Designing a minibinder against a fungal VPS37 domain protein

The target is a VPS37 C-terminal domain-containing protein from Auriculariopsis ampla, and the sequence used here may be just one domain of it. The binding site is almost entirely helical, with a mix of aliphatic, aromatic and polar side chains.

The target sequence is: MCPACAERDCDLARAYPMQASLVQELLQLEEQLRLTQEQYELEKSVLANLREATSSWETAKAQGKTISEWNEEWFNAGGA

The starting design, a 75-residue minibinder, is: SLSEKELIRRAAQQVEKLAKKHGLPPALKGIALRTMTKFTRSLVAGHPPDEDKEEMLEFILQNATFVVPMLARMA

Structure prediction before any mutation:
């Protein structure tokens, strides 16, 4: 790695086109990582909701409710 | 009889149907498919092998009916 790159990244990017291309590729990879992390967190949120639904259904089933009765209580007509 | 694989297939089939109905973008459809698959596996693993899979399937499909529209609102 060029020792000067850490101090003058923008200036060296102009002087060294291949280095500028690598920096651009790194920024693209960082953005893809960010997007991937956001999708992962959404997936975890959906799974957490599904686990809560499962716990609620187990309680309702123990009380003798049907799936239809549970569905009406859990999802509520306005809850989607 | 309903196997774990069949439950996953039925869940995926429902997600595909609902994704078309709600115009769910491919990235969000992928999330719906993955979460419903993981959810189904967790349900099967948490119950005895002789558990009534038809009730389990109904529960899975009802949850898919709400997961897909919820994700569509986020699009």
């Amino acid at each position: 790695m060029c020792p000067a790159c850490a101090e003058r990244d923008c200036d060296l990017a102009r002087a060294y086109p291949m280095q500028a291309s690598l920096v651009q590729e790194l920024l693209q990879l960082e953005e893809q990582l960010r997007l991937t992390q956001e999708q992962y967190e959404l997936e975890k949120s959906v799974l957490a909701n599904l686990r809560e639904a499962t716990s609620s259904w187990e309680t309702a089933k123990a009380q003798g409710k049907t799936i239809s009765e549970w569905n009406e209580e859990w999802f509520n007509a306005g809850g989607a | 009889s309903l196997s774990e694989k069949e439950l996953i297939r039925r869940a995926a089939q429902q997600v595909e149907k609902l994704a078309k109905k709600h115009g769910l973008p491919p990235a969000l459809k992928g999330i719906a498919l993955r979460t419903m698959t993981k959810f189904t596996r967790s349900l099967v693993a948490g119950h005895p092998p002789d558990e009534d899979k038809e009730e389990m399937l109904e529960f899975i499909l009802q949850n898919a009916t709400f997961v897909v529209p919820m994700l569509a609102r986020m699009a």

One stretch of the target's site offers L42, V46, L47 and L50, with the acidic E43 among them. Another offers W57, I67, W70 and F75, along with the polar T54, K61 and N71. The binder meets this surface mainly with its second and third helices.

Each trial edits the working design, meaning the best one so far, and is compared with it. All structures and binding effects here, however plausible, are computed and not measured.

1. What does F59H do in the binder's third helix? F59 lies against the target's A53, T54, W57 and W70. Predicted binding is far weaker, and the start remains the working design. The variant cannot be placed reliably on the target, so its contacts are unknown. Histidine is smaller and more polar than phenylalanine, and probably makes a poor partner for a patch lined with tryptophans.

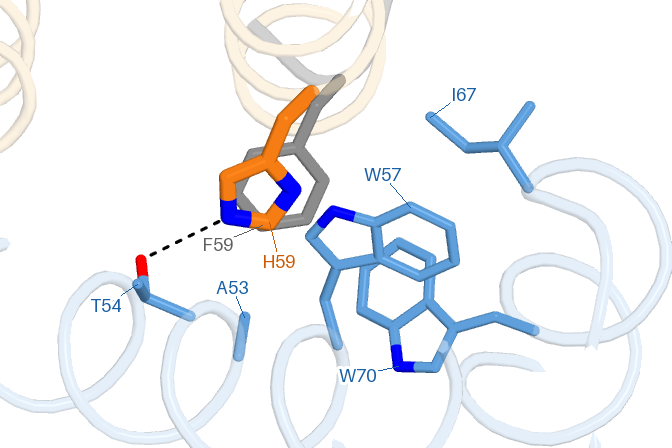
F59H beside the target's A53, T54, W57, I67 and W70, with the old side chain in gray, the new one in orange and target residues in blue. Here and below, any dashes link polar atoms that lie close in one sampled model; the description keeps to bonds found in a majority of the models.

2. How does F39Y fare in the second helix? The binder's F39 rests on the target's L50, and the edit adds only a hydroxyl to its ring. The variant scores far below the working design and is dropped. No dependable bound arrangement emerges. One plausible reading is that this spot has no room for a longer rigid side chain.

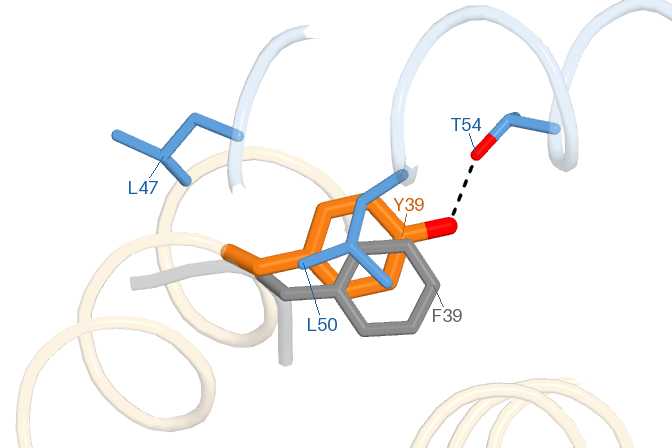
F39Y with the target's L47, L50 and T54.

3. What happens with M74I, near the end of the third helix? The binder's M74 contacts the target's L42. Predicted binding is about the same, so methionine stays. Isoleucine only grazes L42, which suggests that a close fit at this edge of the interface matters little.

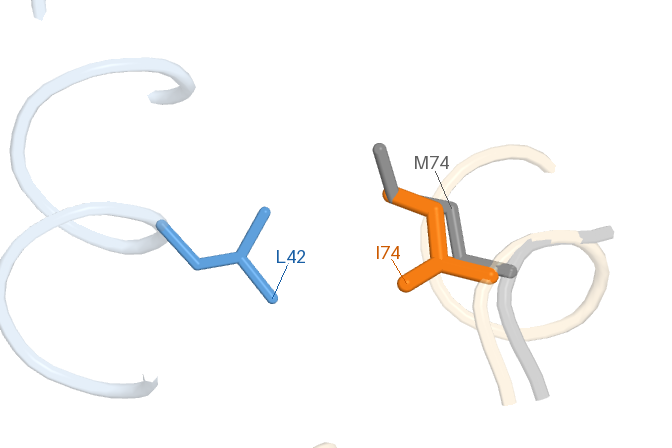
M74I next to the target's L42.

4. What comes of H47A/N63L? The binder's H47 sits in a loop with no lasting target contact, while N63, in the third helix, lies against the target's L50. The pair outperforms the start in silico and becomes the working design. A47 likewise has no steady partner, and L63 keeps the contact with L50. Placing a hydrocarbon against leucine, where there was a polar amide, is a likely source of the gain, but neither edit is tested alone and the credit belongs to the pair.

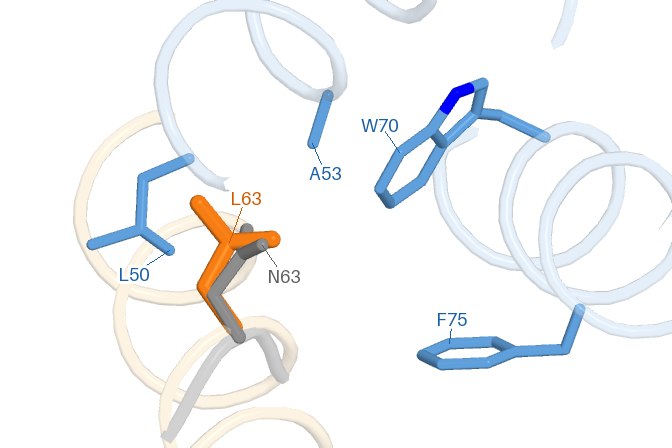
N63L among the target's L50, A53, W70 and F75.

5. What about F39N? This edit replaces the second-helix phenyl ring that touches the target's L50 with a short amide. The variant is predicted to bind better, and the edit is carried forward. N39 still touches L50 and adds a hydrogen bond to the target's T54. Elsewhere, the binder's S42 and Q62 gain hydrogen bonds to the target's R51 and N71, respectively. The binder's I31 trades the target's Q39 for V46, which the binder's V67 no longer reaches. Set beside the tyrosine result, this suggests that a polar group suits position 39 when it comes on a compact side chain.

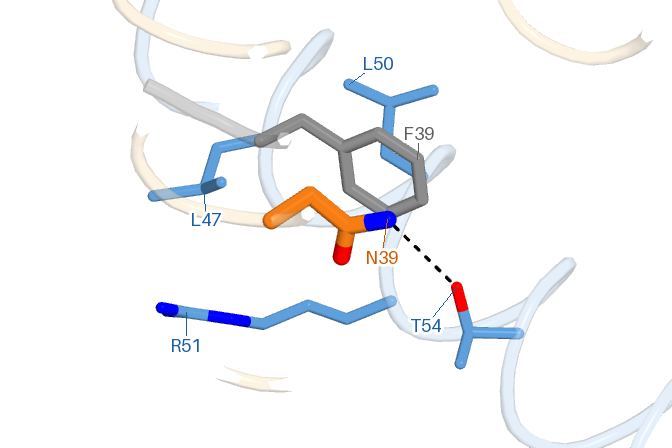
F39N with the target's L47, L50, R51 and T54.

6. How does the design respond to S42W/M74I? In the second helix, S42 hydrogen-bonds to the target's R51, and in the third, M74 meets the target's L42. Together the edits are expected to hurt badly, and neither is kept. The modelled complex is too uncertain to read contacts from. Since M74I alone makes little difference in the starting design, suspicion falls on tryptophan, which removes the serine hydroxyl and adds much bulk, although S42W is never tested by itself.

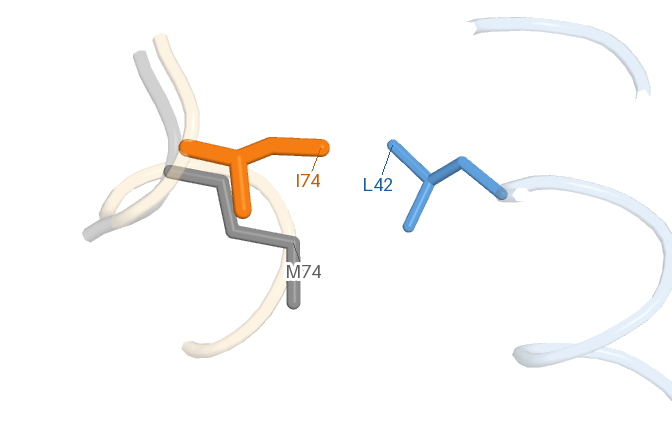
M74I near the target's L42, with the variant laid onto the earlier design's pose.

7. Where does I31L/E55V lead? I31, in the second helix, sits against the target's L42, E43 and V46. E55, in the third, touches the target's W57 and forms a salt bridge with K61. The variant underperforms by a wide margin in silico and is set aside. It has no trustworthy position on the target. Different branching at 31 might spoil a close fit, and valine at 55 both removes the charge and is less comfortable in a helix, but the trial cannot separate these effects.

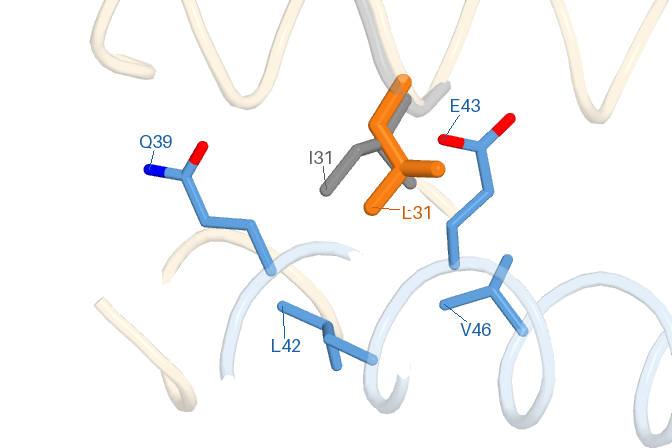
I31L overlaid on the earlier design's pose, with the target's Q39, L42, E43 and V46.

8. What is the effect of T35S, which trims a methyl group from the second helix? T35 nestles against the target's E43, V46 and L47. The variant scores about level with the working design, and threonine is retained. Serine makes only faint contact with those residues and the target's L50, so the methyl group appears to contribute little here.

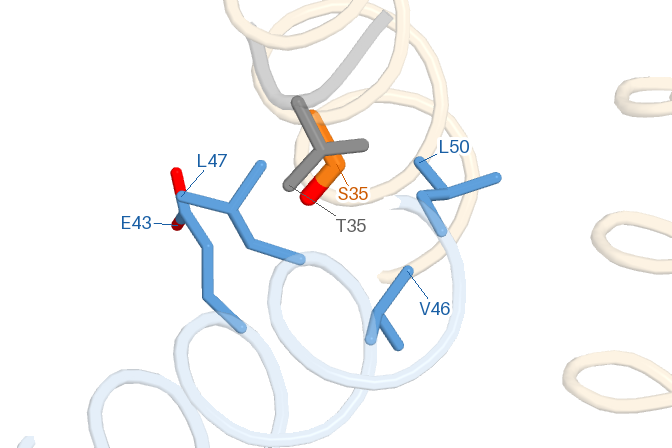
T35S facing the target's E43, V46, L47 and L50.

9. What does E55Q do? The binder's E55 leans on the target's W57 and pairs its charge with K61, and glutamine is a neutral side chain of similar shape. Predicted binding is essentially unchanged, and the edit is not adopted. Q55 loses the salt bridge, stays on W57 and reaches the target's I67. Either the charge pair is worth little or the new contact makes up for it.

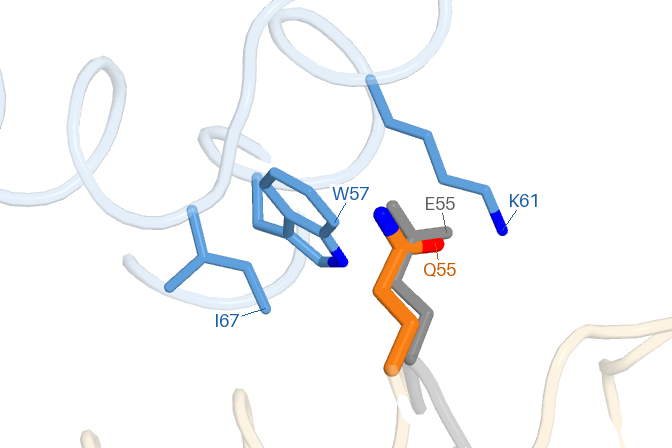
E55Q with the target's W57, K61 and I67.

10. How does M36W play out? In the working design, this second-helix methionine touches the target's L50. The variant is predicted to bind far worse, so M36 stays. No reliable complex is available to show why. Methionine is slim and flexible, and a broad, rigid indole may simply fail to fit, either against the target or among the binder's own helices.

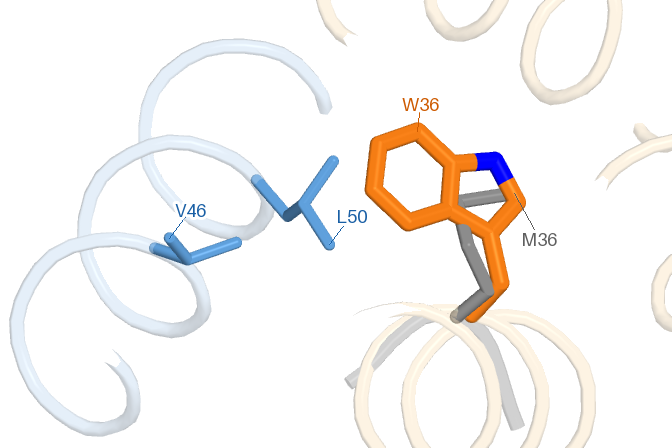
M36W near the target's V46 and L50, with the variant superimposed on the earlier design's pose.

11. What follows from F66N in the third helix? The binder's F66 lies against another aromatic ring, the target's F75. Predicted binding is stronger, and this variant becomes the working design. N66 keeps the F75 contact and hydrogen-bonds to the target's N71, while the binder's Q62 gives up its own hydrogen bond to that residue. The binder's E55 also settles against the target's K61. The amide probably suits this spot because it can serve a polar neighbor while still touching the ring.

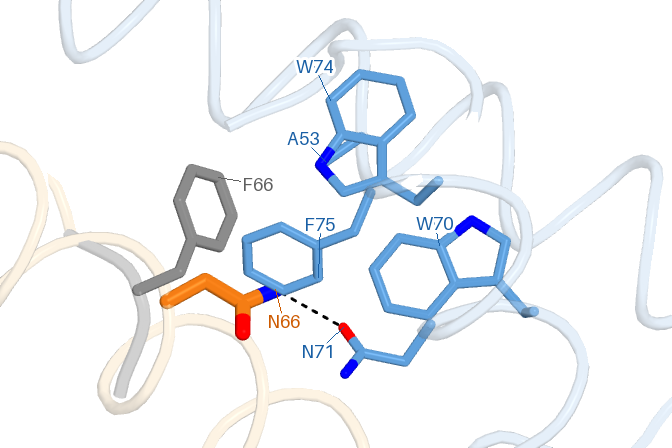
F66N among the target's A53, W70, N71, W74 and F75.

12. How does E55Q behave with N66 in place? The binder's E55 now rests on the target's W57 and K61 and retains its salt bridge to the lysine. Again the edit is expected neither to help nor to hurt, and glutamate stays. Q55 touches only W57. With no I67 contact to compensate this time, the salt bridge looks dispensable.

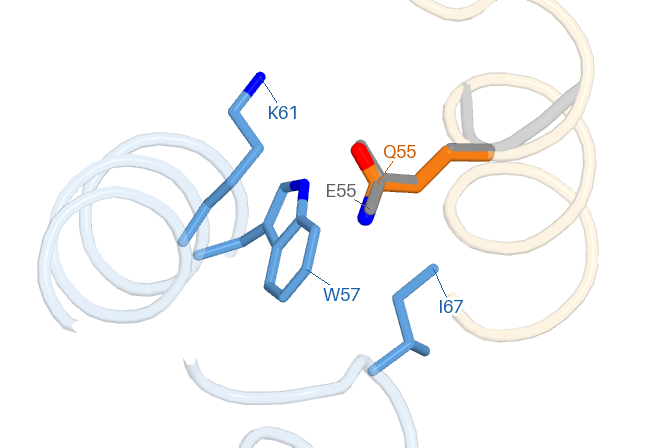
E55Q alongside the target's W57, K61 and I67.

13. What does R34V change? In the second helix, R34 lies along the target's E43 and forms a salt bridge with it. The variant scores below the working design and is not kept. Valine still touches E43 but cannot pair with its charge, and the binder's L71 loses contact with the target's L42. This salt bridge seems to matter, though valine's weaker preference for helices could also play a part.

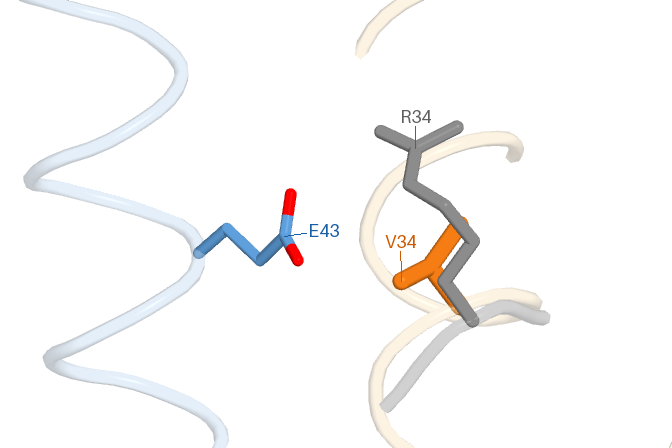
R34V opposite the target's E43.

14. How does Q62F turn out? The binder's Q62, in the third helix, contacts the target's I67 and N71. The edit is expected to hurt, and glutamine remains. F62 touches only N71, the binder's N66 loses its hydrogen bond to that residue, and the binder's E55 sits less closely against the target's K61. The ring may disturb the polar arrangement around N71.

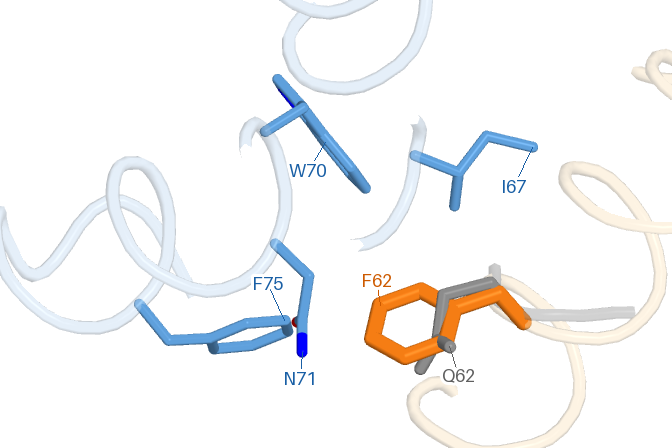
Q62F with the target's I67, W70, N71 and F75.

15. And T35S/Q62L? The binder's T35 meets the target's E43, V46 and L47, while its Q62 meets the target's I67 and N71. This pair underperforms in silico and is discarded. S35 only brushes its old partners and the target's L50, while L62 keeps N71 but not I67. The binder's I31 and E55 pick up the target's Q39 and I67, respectively, but its F59 loses I67 and its N66 again loses the hydrogen bond to N71. T35S is neutral in an earlier design, so Q62L is the likelier cause, perhaps for the same reason as Q62F, though it is not tested alone.

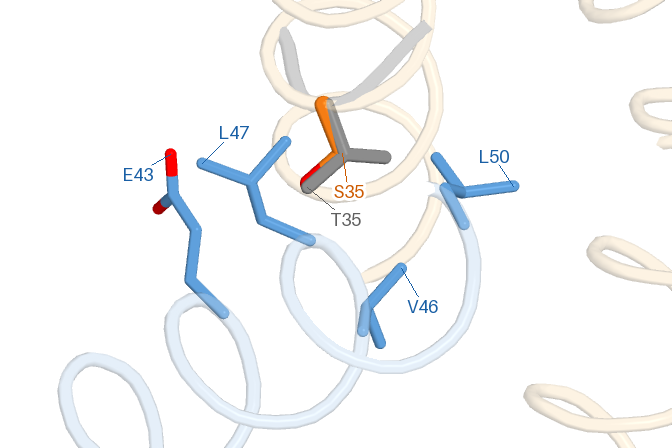
T35S beside the target's E43, V46, L47 and L50.

16. What happens with E51Q? From a binder loop, E51 forms a salt bridge with the target's K61. The variant is predicted to bind about as well as the working design, which stays as it is. Q51 makes only glancing contact with K61, and the binder's F59 slips off the target's I67. This charge pair also appears to add little, possibly because the binder's E55 remains available to the lysine.

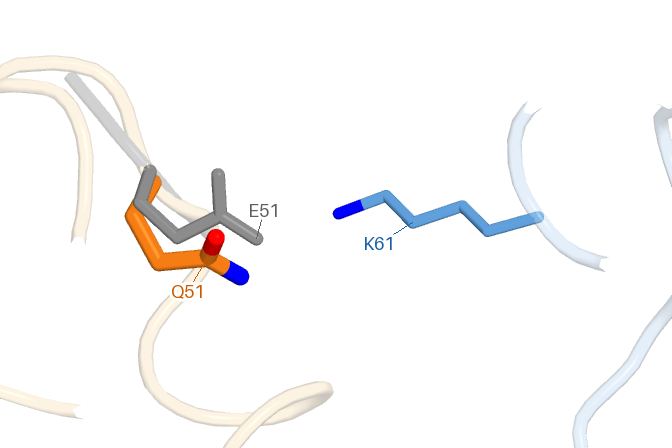
E51Q near the target's K61.

17. What does E55L do? The binder's E55 touches the target's W57 and is salt-bridged to K61, and leucine is wholly nonpolar. Predicted binding holds roughly steady, and the edit is not carried forward. L55 contacts the target's W57 and I67. Glutamate, glutamine and leucine all reach W57, which may matter more than charge. The shorter valine appears only alongside I31L, so its own effect is unresolved.

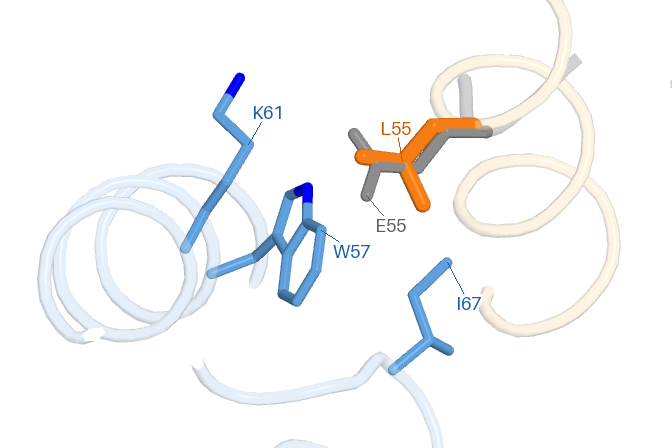
E55L with the target's W57, K61 and I67.

The best design overall carries F39N/H47A/N63L/F66N. It is predicted to bind far better than the start, and its interface is modelled with confidence.

Its sequence is: SLSEKELIRRAAQQVEKLAKKHGLPPALKGIALRTMTKNTRSLVAGAPPDEDKEEMLEFILQLATNVVPMLARMA

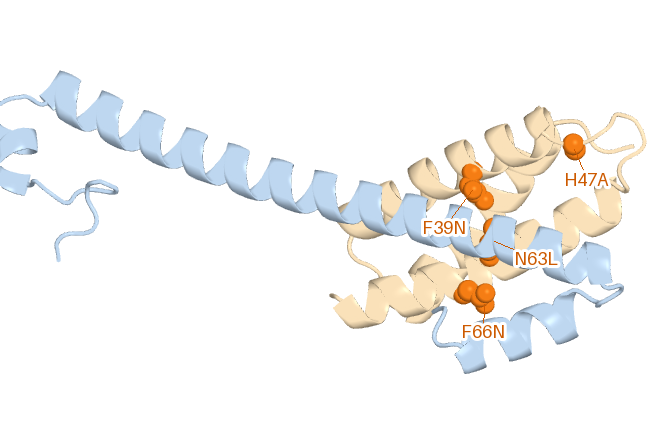
The whole final complex, with the target in pale blue, the binder in pale orange and the side chains that differ from the start as orange spheres.

For this target, the predictions favor a nonpolar center with compact polar side chains next to it. The binder's F59 fits the target's W57 and W70, and its M36, L63 and V67 gather around the target's L50, though the support for L63 comes jointly with H47A. The binder's I31 and L71 extend that surface to the target's L42. Asparagine is favored over phenylalanine at binder positions 39 and 66, where it keeps a nonpolar contact and hydrogen-bonds to the target's T54 or N71, respectively. The predictions also favor keeping the binder's R34 opposite the target's E43, its Q62 beside the target's N71 and, less certainly, its small S42 by the target's R51.

There is more freedom elsewhere in the binder, where T35S, E51Q, E55Q, E55L and M74I each leave predicted binding about the same. The choices to avoid are histidine at 59, tyrosine at 39, tryptophan at 36, valine at 34 and phenylalanine at 62, along with the pair I31L/E55V and probably tryptophan at 42 and leucine at 62.